# Mutating an antibody Fv against a cupin type-2 domain-containing protein

The target is a cupin type-2 domain-containing protein: MKVIHPQDAQFFMDGPEVCRQYIATEKITFGTSTLLPGQTGGTDPGHGEGHEIFYCSRGHVAVFNRDSEKYYELREGDILLIEEGEPHQISNIGTETAVITWSCAPHA

The starting Fv, numbered sequentially along each chain: VH: QVQLQESGPGLVKPSQTLSLTCSFSGFSSRFYSMDAGWIRQPSGKGLEWLAHIFLMDVKRYNPSLKSRLTISKDTSKNQVSLKITSVTAADTAVYFCAHGIFRKKIFDYWGQGTLVTVSS VL: DIQMTQSTSSLSASVGDRVTITCRASQSISKYLNWYQQKPGKAVKLLILYADVLQSGVPSRFSGSGSGTDYTLTISSLQQEDFATYFCQQSKSSPWTFGQGTKLEIK

Computed backbone of the complex, before any changes:
């Protein structure tokens, strides 16, 4: 067993989206995305061989799939399943800081 | 702001081991990934991906060269290194290191490259 | 291994021209295609990711398109600083592979 603390997570920006990747093994990734009110993150084209989940840990977001041109709203506690090859982009449509927890399996 | 700089020997004799170092600056390794790959370009030819090291020391190697390659990182020195054993003239190339973002499958920042010549 | 082919090795154009550079994969790569710009003595620059997404800080005159096996990079109005070599790269499967490059030269 291994504990990964927030200060040990790897950080990167995707536009205004603050990304922290806690885990990236051969079998799984795990991380968080943070957006301030009104911010829209970068476009991700999806993962060809795996599934991804978004769990809305805080706030209210819309997830845009540019291929289907559909928006999926997530409130705190909601989960979105992102199947292989599904593109997505997160917008904070709420009035508070939004936090999305994500995990993809396998590590592509 | 992230910057990468390759460092290498310039000239290596055949059968020796080529050692390359990539130095990172412009960020803190505590808060920013040192995920990096090595790409080479022989004169007048295309780019060849060699190896990549990810978070938690997940490593990927080009299968055609895997037995000769070793990639490692030293976060205390902000360095990623590549070793190529048993070099020949075919290993003469400009060697680039590049920062990768695993989730986006890109090389977003590259070094300027360092020429390595394998010659008797 | 997925082979990437840029059939045009060199292309001559003038400032202000619309330029297209093509790239073909040996099998479908499902838009897992990146474009890079290389100038002598300078760091390689990422331009386009995922076939058509512009990297932050890249001028809007650059665009990408394509699907399946056929991809293009377009420069809508060529500038002096755009004379360089352009490489495509697939990220669908390991090993990640590059095209041979297309050198864009001043006419």

All structures and binding effects described here are computed predictions, and none is measured.

## Heavy-chain R60K

Can lysine stand in for arginine at this CDR-H2 position?

Prediction: R60K is predicted to be neutral, and the starting design remains the baseline, the best design so far. Heavy-chain Arg60 forms a salt bridge with target Glu26, whereas lysine only brushes target His107 and Ala108. The mutant keeps a long, positive side chain, which may explain why losing the bridge makes little difference.

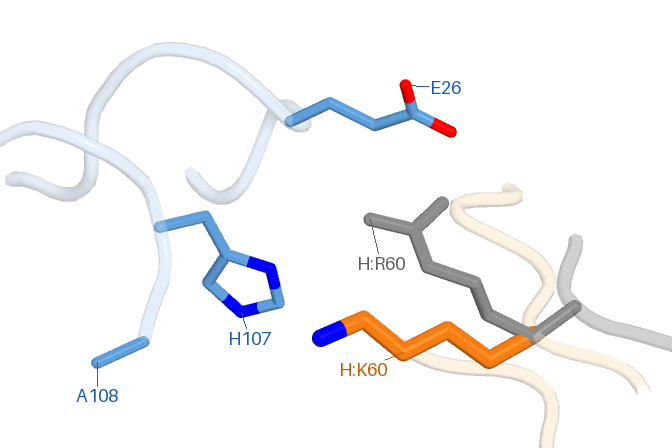
Heavy-chain R60K near target Glu26, His107 and Ala108, with the old side chain gray, the new one orange and target residues blue. The close-ups each come from a single predicted structure, whose polar contacts are dashed; the text goes by what most predictions agree on, which may be fewer bonds.

## Heavy-chain R103K

What does the same exchange do in CDR-H3?

Prediction: R103K is predicted to be beneficial and joins the baseline. Heavy-chain Arg103 lies against target Phe12 and Trp102 and pairs with target Asp44 and Glu52. Lysine keeps both aromatic contacts and the Asp44 bridge, and packs against Asp44 too, but gives up Glu52. Its smaller charged tip may fit this acidic, aromatic site more easily.

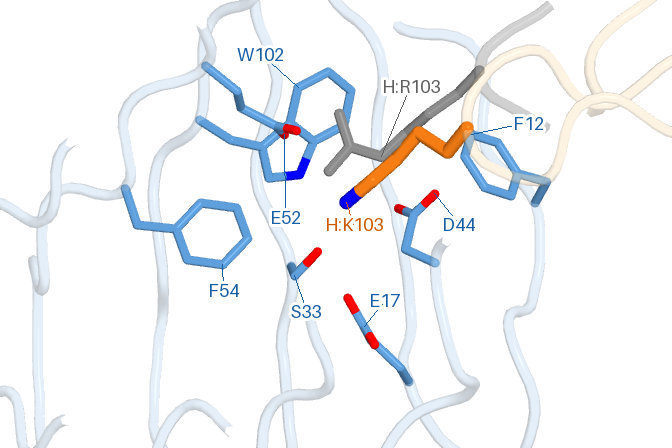
Heavy-chain R103K among target Phe12, Asp44, Glu52 and Trp102.

## Heavy-chain Y32A

What happens when a CDR-H1 tyrosine is trimmed to alanine?

Prediction: Y32A is predicted to be helpful and is carried forward. Heavy-chain Tyr32 rests on target Phe11, while alanine has no lasting contact. The binder shifts, gaining hydrogen bonds from heavy-chain Ser33 to the target Ala9 backbone and from heavy-chain Asp35 to target Gln10, although heavy-chain Lys103 loses its bridge to target Asp44. The benefit probably reflects the new pose more than alanine itself.

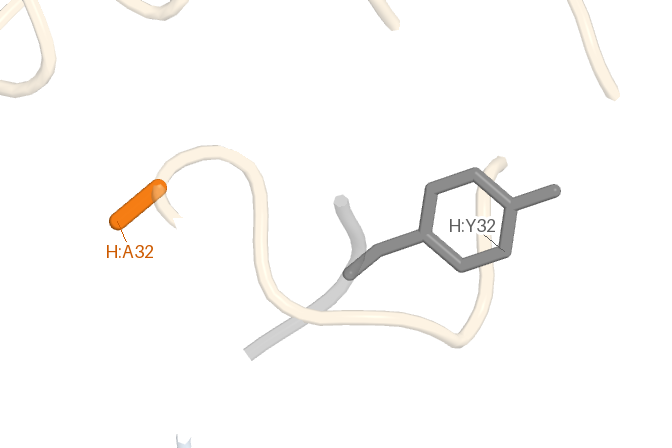
Heavy-chain Y32A, with the old binder laid onto the new pose and no target residue near enough to draw.

## Heavy-chain S29G/K104V

How does glycine in CDR-H1 combine with valine in CDR-H3?

Prediction: The pair is predicted to be severely damaging and is dropped. In the baseline, heavy-chain Ser29 grazes target Phe11, and heavy-chain Lys104 lies against target Phe12 and hydrogen-bonds to the target Met13 backbone. The mutant cannot be placed reliably on the target, so its contacts are unknown, and neither mutation can be blamed alone.

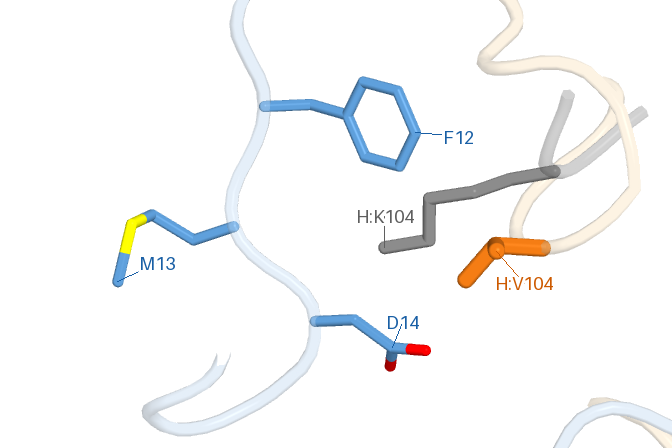
Heavy-chain K104V with target Phe12, Met13 and Asp14.

## Heavy-chain F31N/A32Y/I106R

What if tyrosine returns to position 32 while two hydrophobic residues become polar?

Prediction: This mutant is predicted to be advantageous and becomes the baseline. None of the three old residues holds a steady contact. Now heavy-chain Asn31 hydrogen-bonds to the target Gln7 backbone, heavy-chain Tyr32 packs against target Phe11 and Phe12, and heavy-chain Arg106 forms a salt bridge with target Asp14.

The backbones of heavy-chain Asn31 and Ser33 also bond to that of target Phe11, while heavy-chain Arg30 lets go of target Gln7 and Asp8. Pairing with a target strand and matching an acidic residue could both help, but their shares cannot be separated.

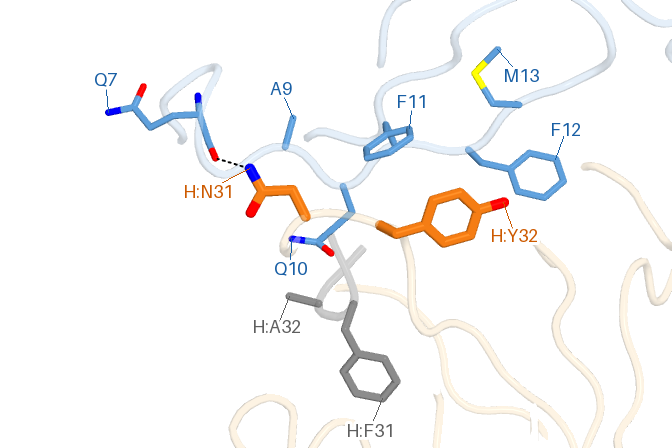
Heavy-chain F31N/A32Y beside target Gln7, Phe11 and Phe12, with the old binder laid onto the new pose.

## Heavy-chain D35T

How does uncharged threonine fare in place of this CDR-H1 aspartate?

Prediction: D35T is predicted to be harmful, so aspartate stays. Heavy-chain Asp35 only skims target Gln21, and threonine gains a hydrogen bond to target Gln10. However, heavy-chain Ser29, Tyr32 and Leu55 lose their packing against target Phe11, Phe12 and Ile23, respectively. The new bond seems not to repay those losses.

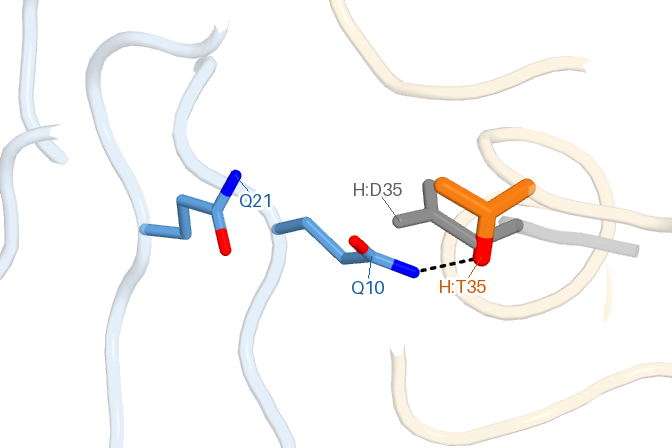
Heavy-chain D35T with target Gln10 and Gln21.

## Heavy-chain S29P

What does proline do at this point in CDR-H1?

Prediction: S29P is predicted to be deleterious and is set aside. Heavy-chain Ser29 sits against target Phe11, which proline hardly reaches. Heavy-chain Asn31 loses its bond to target Gln7 and heavy-chain Tyr32 leaves target Phe12, though new hydrogen bonds form to target Gln10. Proline restricts the backbone and may bend the loop away from its earlier fit.

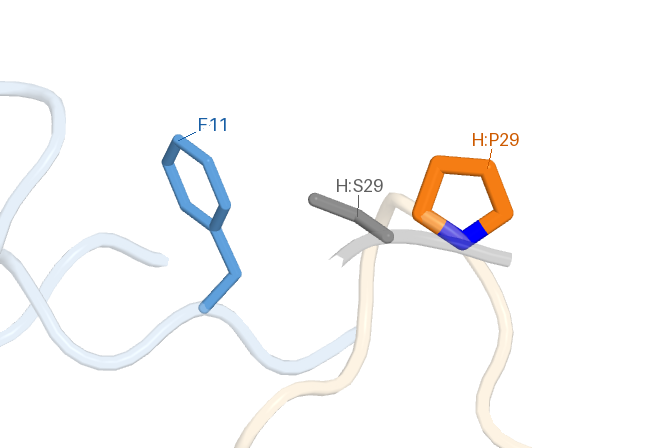
Heavy-chain S29P beside target Phe11.

## Heavy-chain F102P

And what does proline do in place of a CDR-H3 phenylalanine?

Prediction: F102P is predicted to be beneficial and enters the baseline. Heavy-chain Phe102 contacts target His107 and Ala108, and proline keeps only His107. Meanwhile, heavy-chain Val58 gains packing against target Ala24 and His107, as does heavy-chain Lys103 against target Asp44. A compact, rigid residue here may let other side chains settle closer.

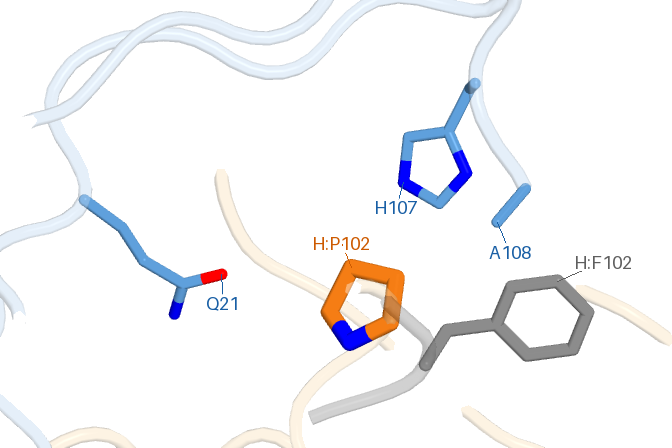
Heavy-chain F102P with target Gln21, His107 and Ala108.

## Light-chain D52L

Does it matter if a CDR-L2 aspartate becomes leucine?

Prediction: D52L is predicted to be tolerated, leaving the baseline unchanged. Light-chain Asp52 forms a salt bridge with target Arg66, which leucine merely grazes. Heavy-chain Arg106 gains a hydrogen bond to the target Thr43 backbone. That bond may compensate, or the bridge may be worth little, as is common when water competes for charges.

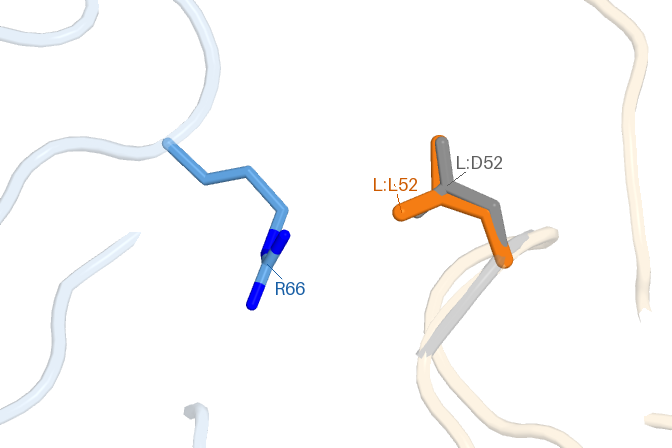
Light-chain D52L beside target Arg66.

## Heavy-chain S28V/S33W/R60Y

What comes of putting valine and two aromatic residues into CDR-H1 and CDR-H2?

Prediction: The combination is predicted to be very harmful and is not kept. Heavy-chain Val28 reaches target Phe11, where serine had no stable contact. Heavy-chain Trp33 makes a backbone hydrogen bond to target Gln10, but heavy-chain positions 31 and 33 both lose their backbone pairing with target Phe11.

Heavy-chain Tyr60 bonds to target His107 and leans on target Ala108, giving up arginine's bridge to target Glu26. Lost strand pairing and lost charge are both plausible causes.

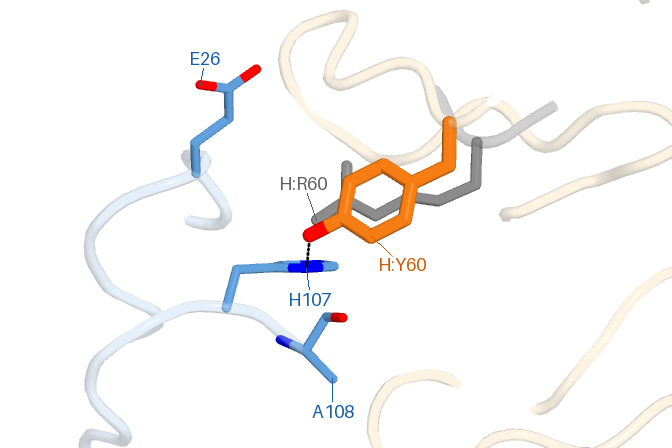
Heavy-chain R60Y with target Glu26, His107 and Ala108.

## Heavy-chain R60S

What if position 60 alone changes, this time to serine?

Prediction: R60S is predicted to be strongly deleterious, and arginine remains. Heavy-chain Arg60 pairs with target Glu26 and hydrogen-bonds to the target Ala108 backbone. Serine holds neither, and nearby heavy-chain Val58 loses target Ala24 and His107. Since lysine is tolerated without the bridge, albeit in an earlier baseline, length and positive charge may matter more than that particular pairing.

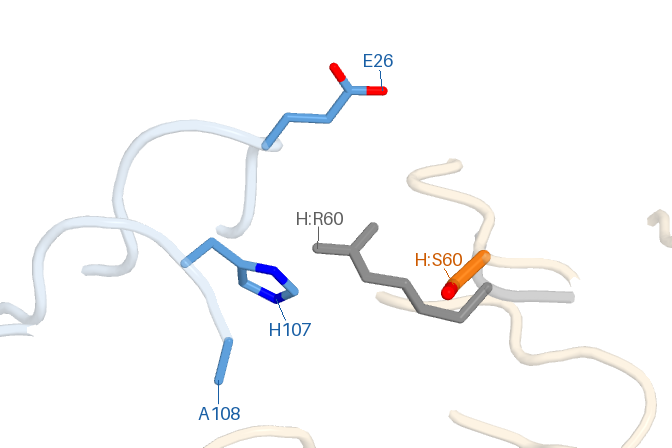
Heavy-chain R60S with target Glu26, His107 and Ala108.

## Heavy-chain N31T

Can threonine take over from asparagine in CDR-H1?

Prediction: N31T is predicted to be harmless, but the baseline keeps asparagine. Threonine lacks the hydrogen bond from heavy-chain Asn31 to the target Gln7 backbone, yet preserves both packing and backbone pairing with target Phe11. This suggests that the Gln7 bond is dispensable while the loop stays aligned with the target strand.

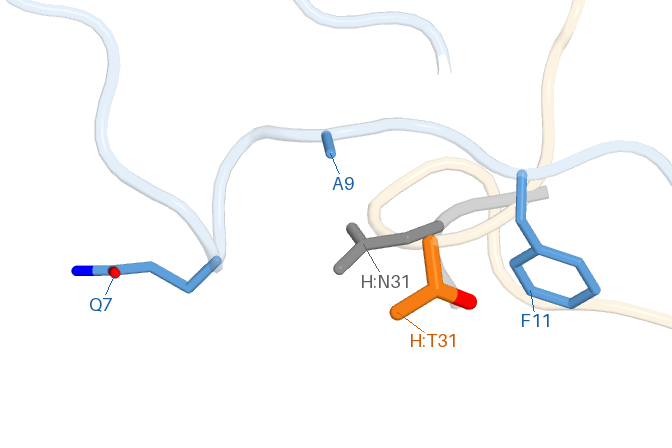
Heavy-chain N31T near target Gln7, Ala9 and Phe11.

## Heavy-chain M56W/light-chain S94K

How does tryptophan in CDR-H2 combine with lysine in CDR-L3?

Prediction: The pair is predicted to be helpful, and both mutations are carried forward. Heavy-chain Met56 covers target Ile23 and Ala24, and the broader tryptophan extends this to target Ile4 and Thr25. Light-chain Lys94 hydrogen-bonds to the target Ala108 backbone, whereas serine has no steady partner.

Elsewhere, heavy-chain Lys105 gains a salt bridge with target Glu49, while light-chain Tyr32 loses contacts with target Gly46 and Gly48. Fuller cover of a largely nonpolar patch and the added polar contacts may each contribute, as neither mutation is tested alone.

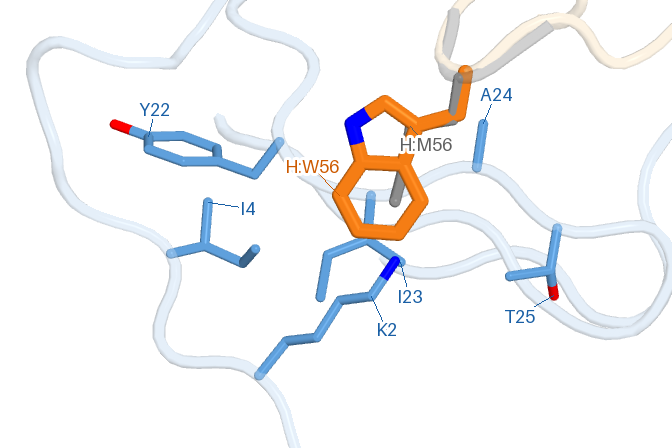
Heavy-chain M56W among target Ile4, Ile23, Ala24 and Thr25.

## Heavy-chain K105S

What follows when this CDR-H3 lysine is shortened to serine?

Prediction: K105S is predicted to be highly damaging, so the baseline stands. Heavy-chain Lys105 lies along target Pro45 and ends in a salt bridge with target Glu49, and serine does neither. Heavy-chain Leu55 also loses target Tyr22 and Ile23. Lysine probably suits this site because it offers both a hydrocarbon stem and a positive tip.

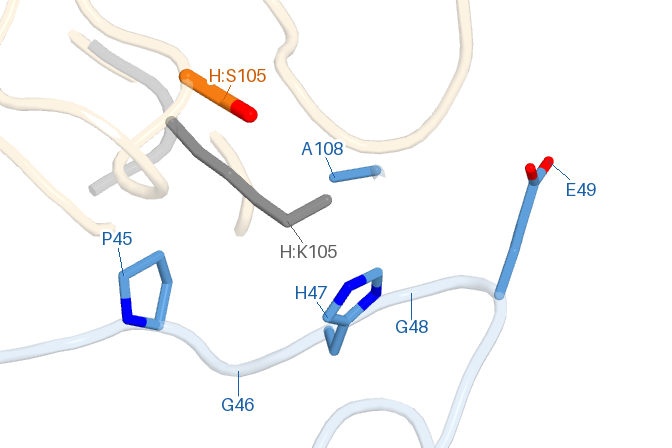
Heavy-chain K105S beside the target loop from Pro45 to Glu49.

## Heavy-chain D35L/R60K/D108N

What is the effect of replacing two aspartates while putting lysine at position 60?

Prediction: This mutant is predicted to be severely deleterious and is discarded. In the baseline, heavy-chain Asp35 hydrogen-bonds to target Gln21, heavy-chain Arg60 holds target Glu26 and Ala108, and heavy-chain Asp108 touches target Phe12. No trustworthy pose emerges for the mutant, so contacts cannot explain the result. The earlier neutrality of R60K casts suspicion on the aspartate mutations, but the baseline has changed since then.

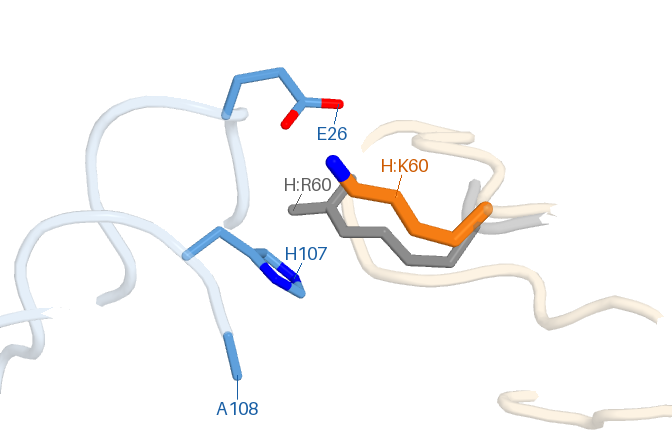
Heavy-chain R60K near target Glu26, His107 and Ala108, with the mutant laid onto the baseline's pose.

## Heavy-chain V58Q

How does glutamine compare with valine in CDR-H2?

Prediction: V58Q is predicted to be very damaging, and valine is retained. Heavy-chain Val58 nestles against target Ala24, Thr25 and His107, whereas glutamine only skims target Ala24, Thr25 and Glu26. Heavy-chain Arg60 also loses its bond to target Ala108. A longer, polar side chain appears unable to reproduce valine's close fit.

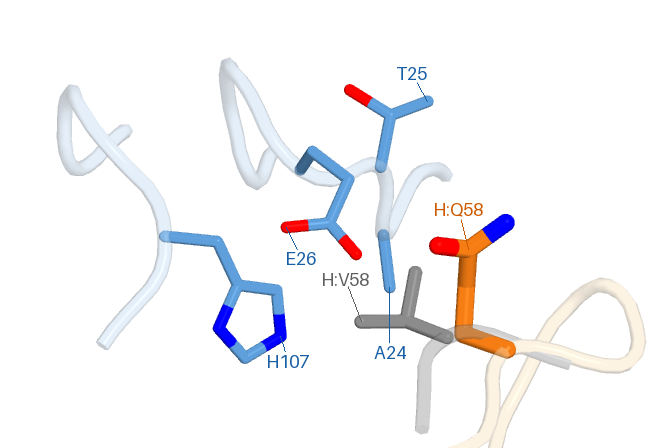
Heavy-chain V58Q with target Ala24, Thr25, Glu26 and His107.

## Heavy-chain K104Y

What happens when tyrosine replaces the middle lysine of CDR-H3?

Prediction: K104Y is predicted to be highly harmful and is not adopted. Heavy-chain Lys104 packs against target Phe12 and forms salt bridges with target Asp14 and Asp44. Tyrosine still touches both aspartates and hydrogen-bonds to Asp14, but cannot balance their charge. Neighbouring heavy-chain Lys105 also loses target Pro45 and Glu49. A need for positive charge here would fit the S29G/K104V result as well.

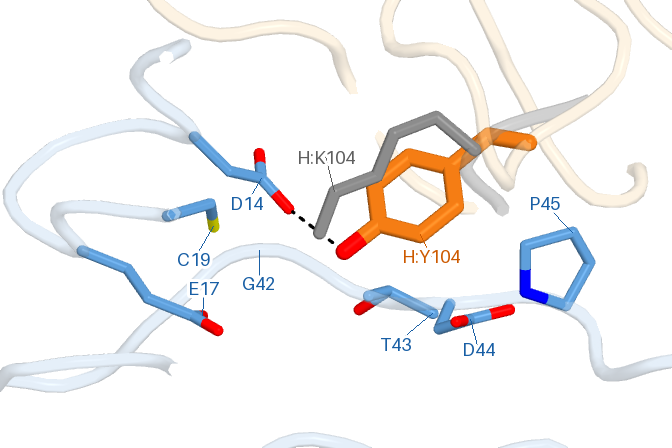
Heavy-chain K104Y near target Asp14, Asp44 and Pro45.

## What this target wants from a binder

The best design of the series carries heavy-chain F31N/M56W/F102P/R103K/I106R and light-chain S94K, and it is predicted to be far better than the start.

Its sequence: VH: QVQLQESGPGLVKPSQTLSLTCSFSGFSSRNYSMDAGWIRQPSGKGLEWLAHIFLWDVKRYNPSLKSRLTISKDTSKNQVSLKITSVTAADTAVYFCAHGIPKKKRFDYWGQGTLVTVSS VL: DIQMTQSTSSLSASVGDRVTITCRASQSISKYLNWYQQKPGKAVKLLILYADVLQSGVPSRFSGSGSGTDYTLTISSLQQEDFATYFCQQSKSKPWTFGQGTKLEIK

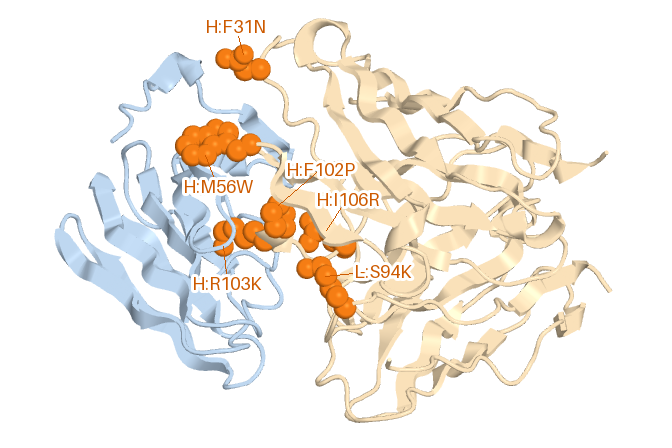
The whole final complex, with the target pale blue, the binder pale orange and side chains that differ from the start as orange spheres.

The predictions favor a positive CDR-H3 facing the target's acidic residues. In the final model, heavy-chain Lys103 pairs with target Asp44 and Glu52, heavy-chain Lys104 with target Asp14 and Asp44, heavy-chain Lys105 with target Glu49, and heavy-chain Arg106 with target Asp14. Lysine is preferred to arginine at heavy-chain position 103, and proline to phenylalanine just before it.

In CDR-H2, they favor nonpolar heavy-chain Leu55, Trp56 and Val58 around target Ala24, followed by a long, positive residue at position 60. In CDR-H1, they favor backbone pairing of heavy-chain positions 31 and 33 with target Phe11. Heavy-chain Tyr32 covers target Phe11 and Phe12 in that arrangement, although alanine does better in an earlier setting. Heavy-chain position 31 accepts threonine, and light-chain position 52 accepts leucine.

The heavy-chain changes to avoid, according to the predictions, are removing the positive charge at 60, 104 or 105, or placing glutamine at 58, proline at 29 or threonine at 35.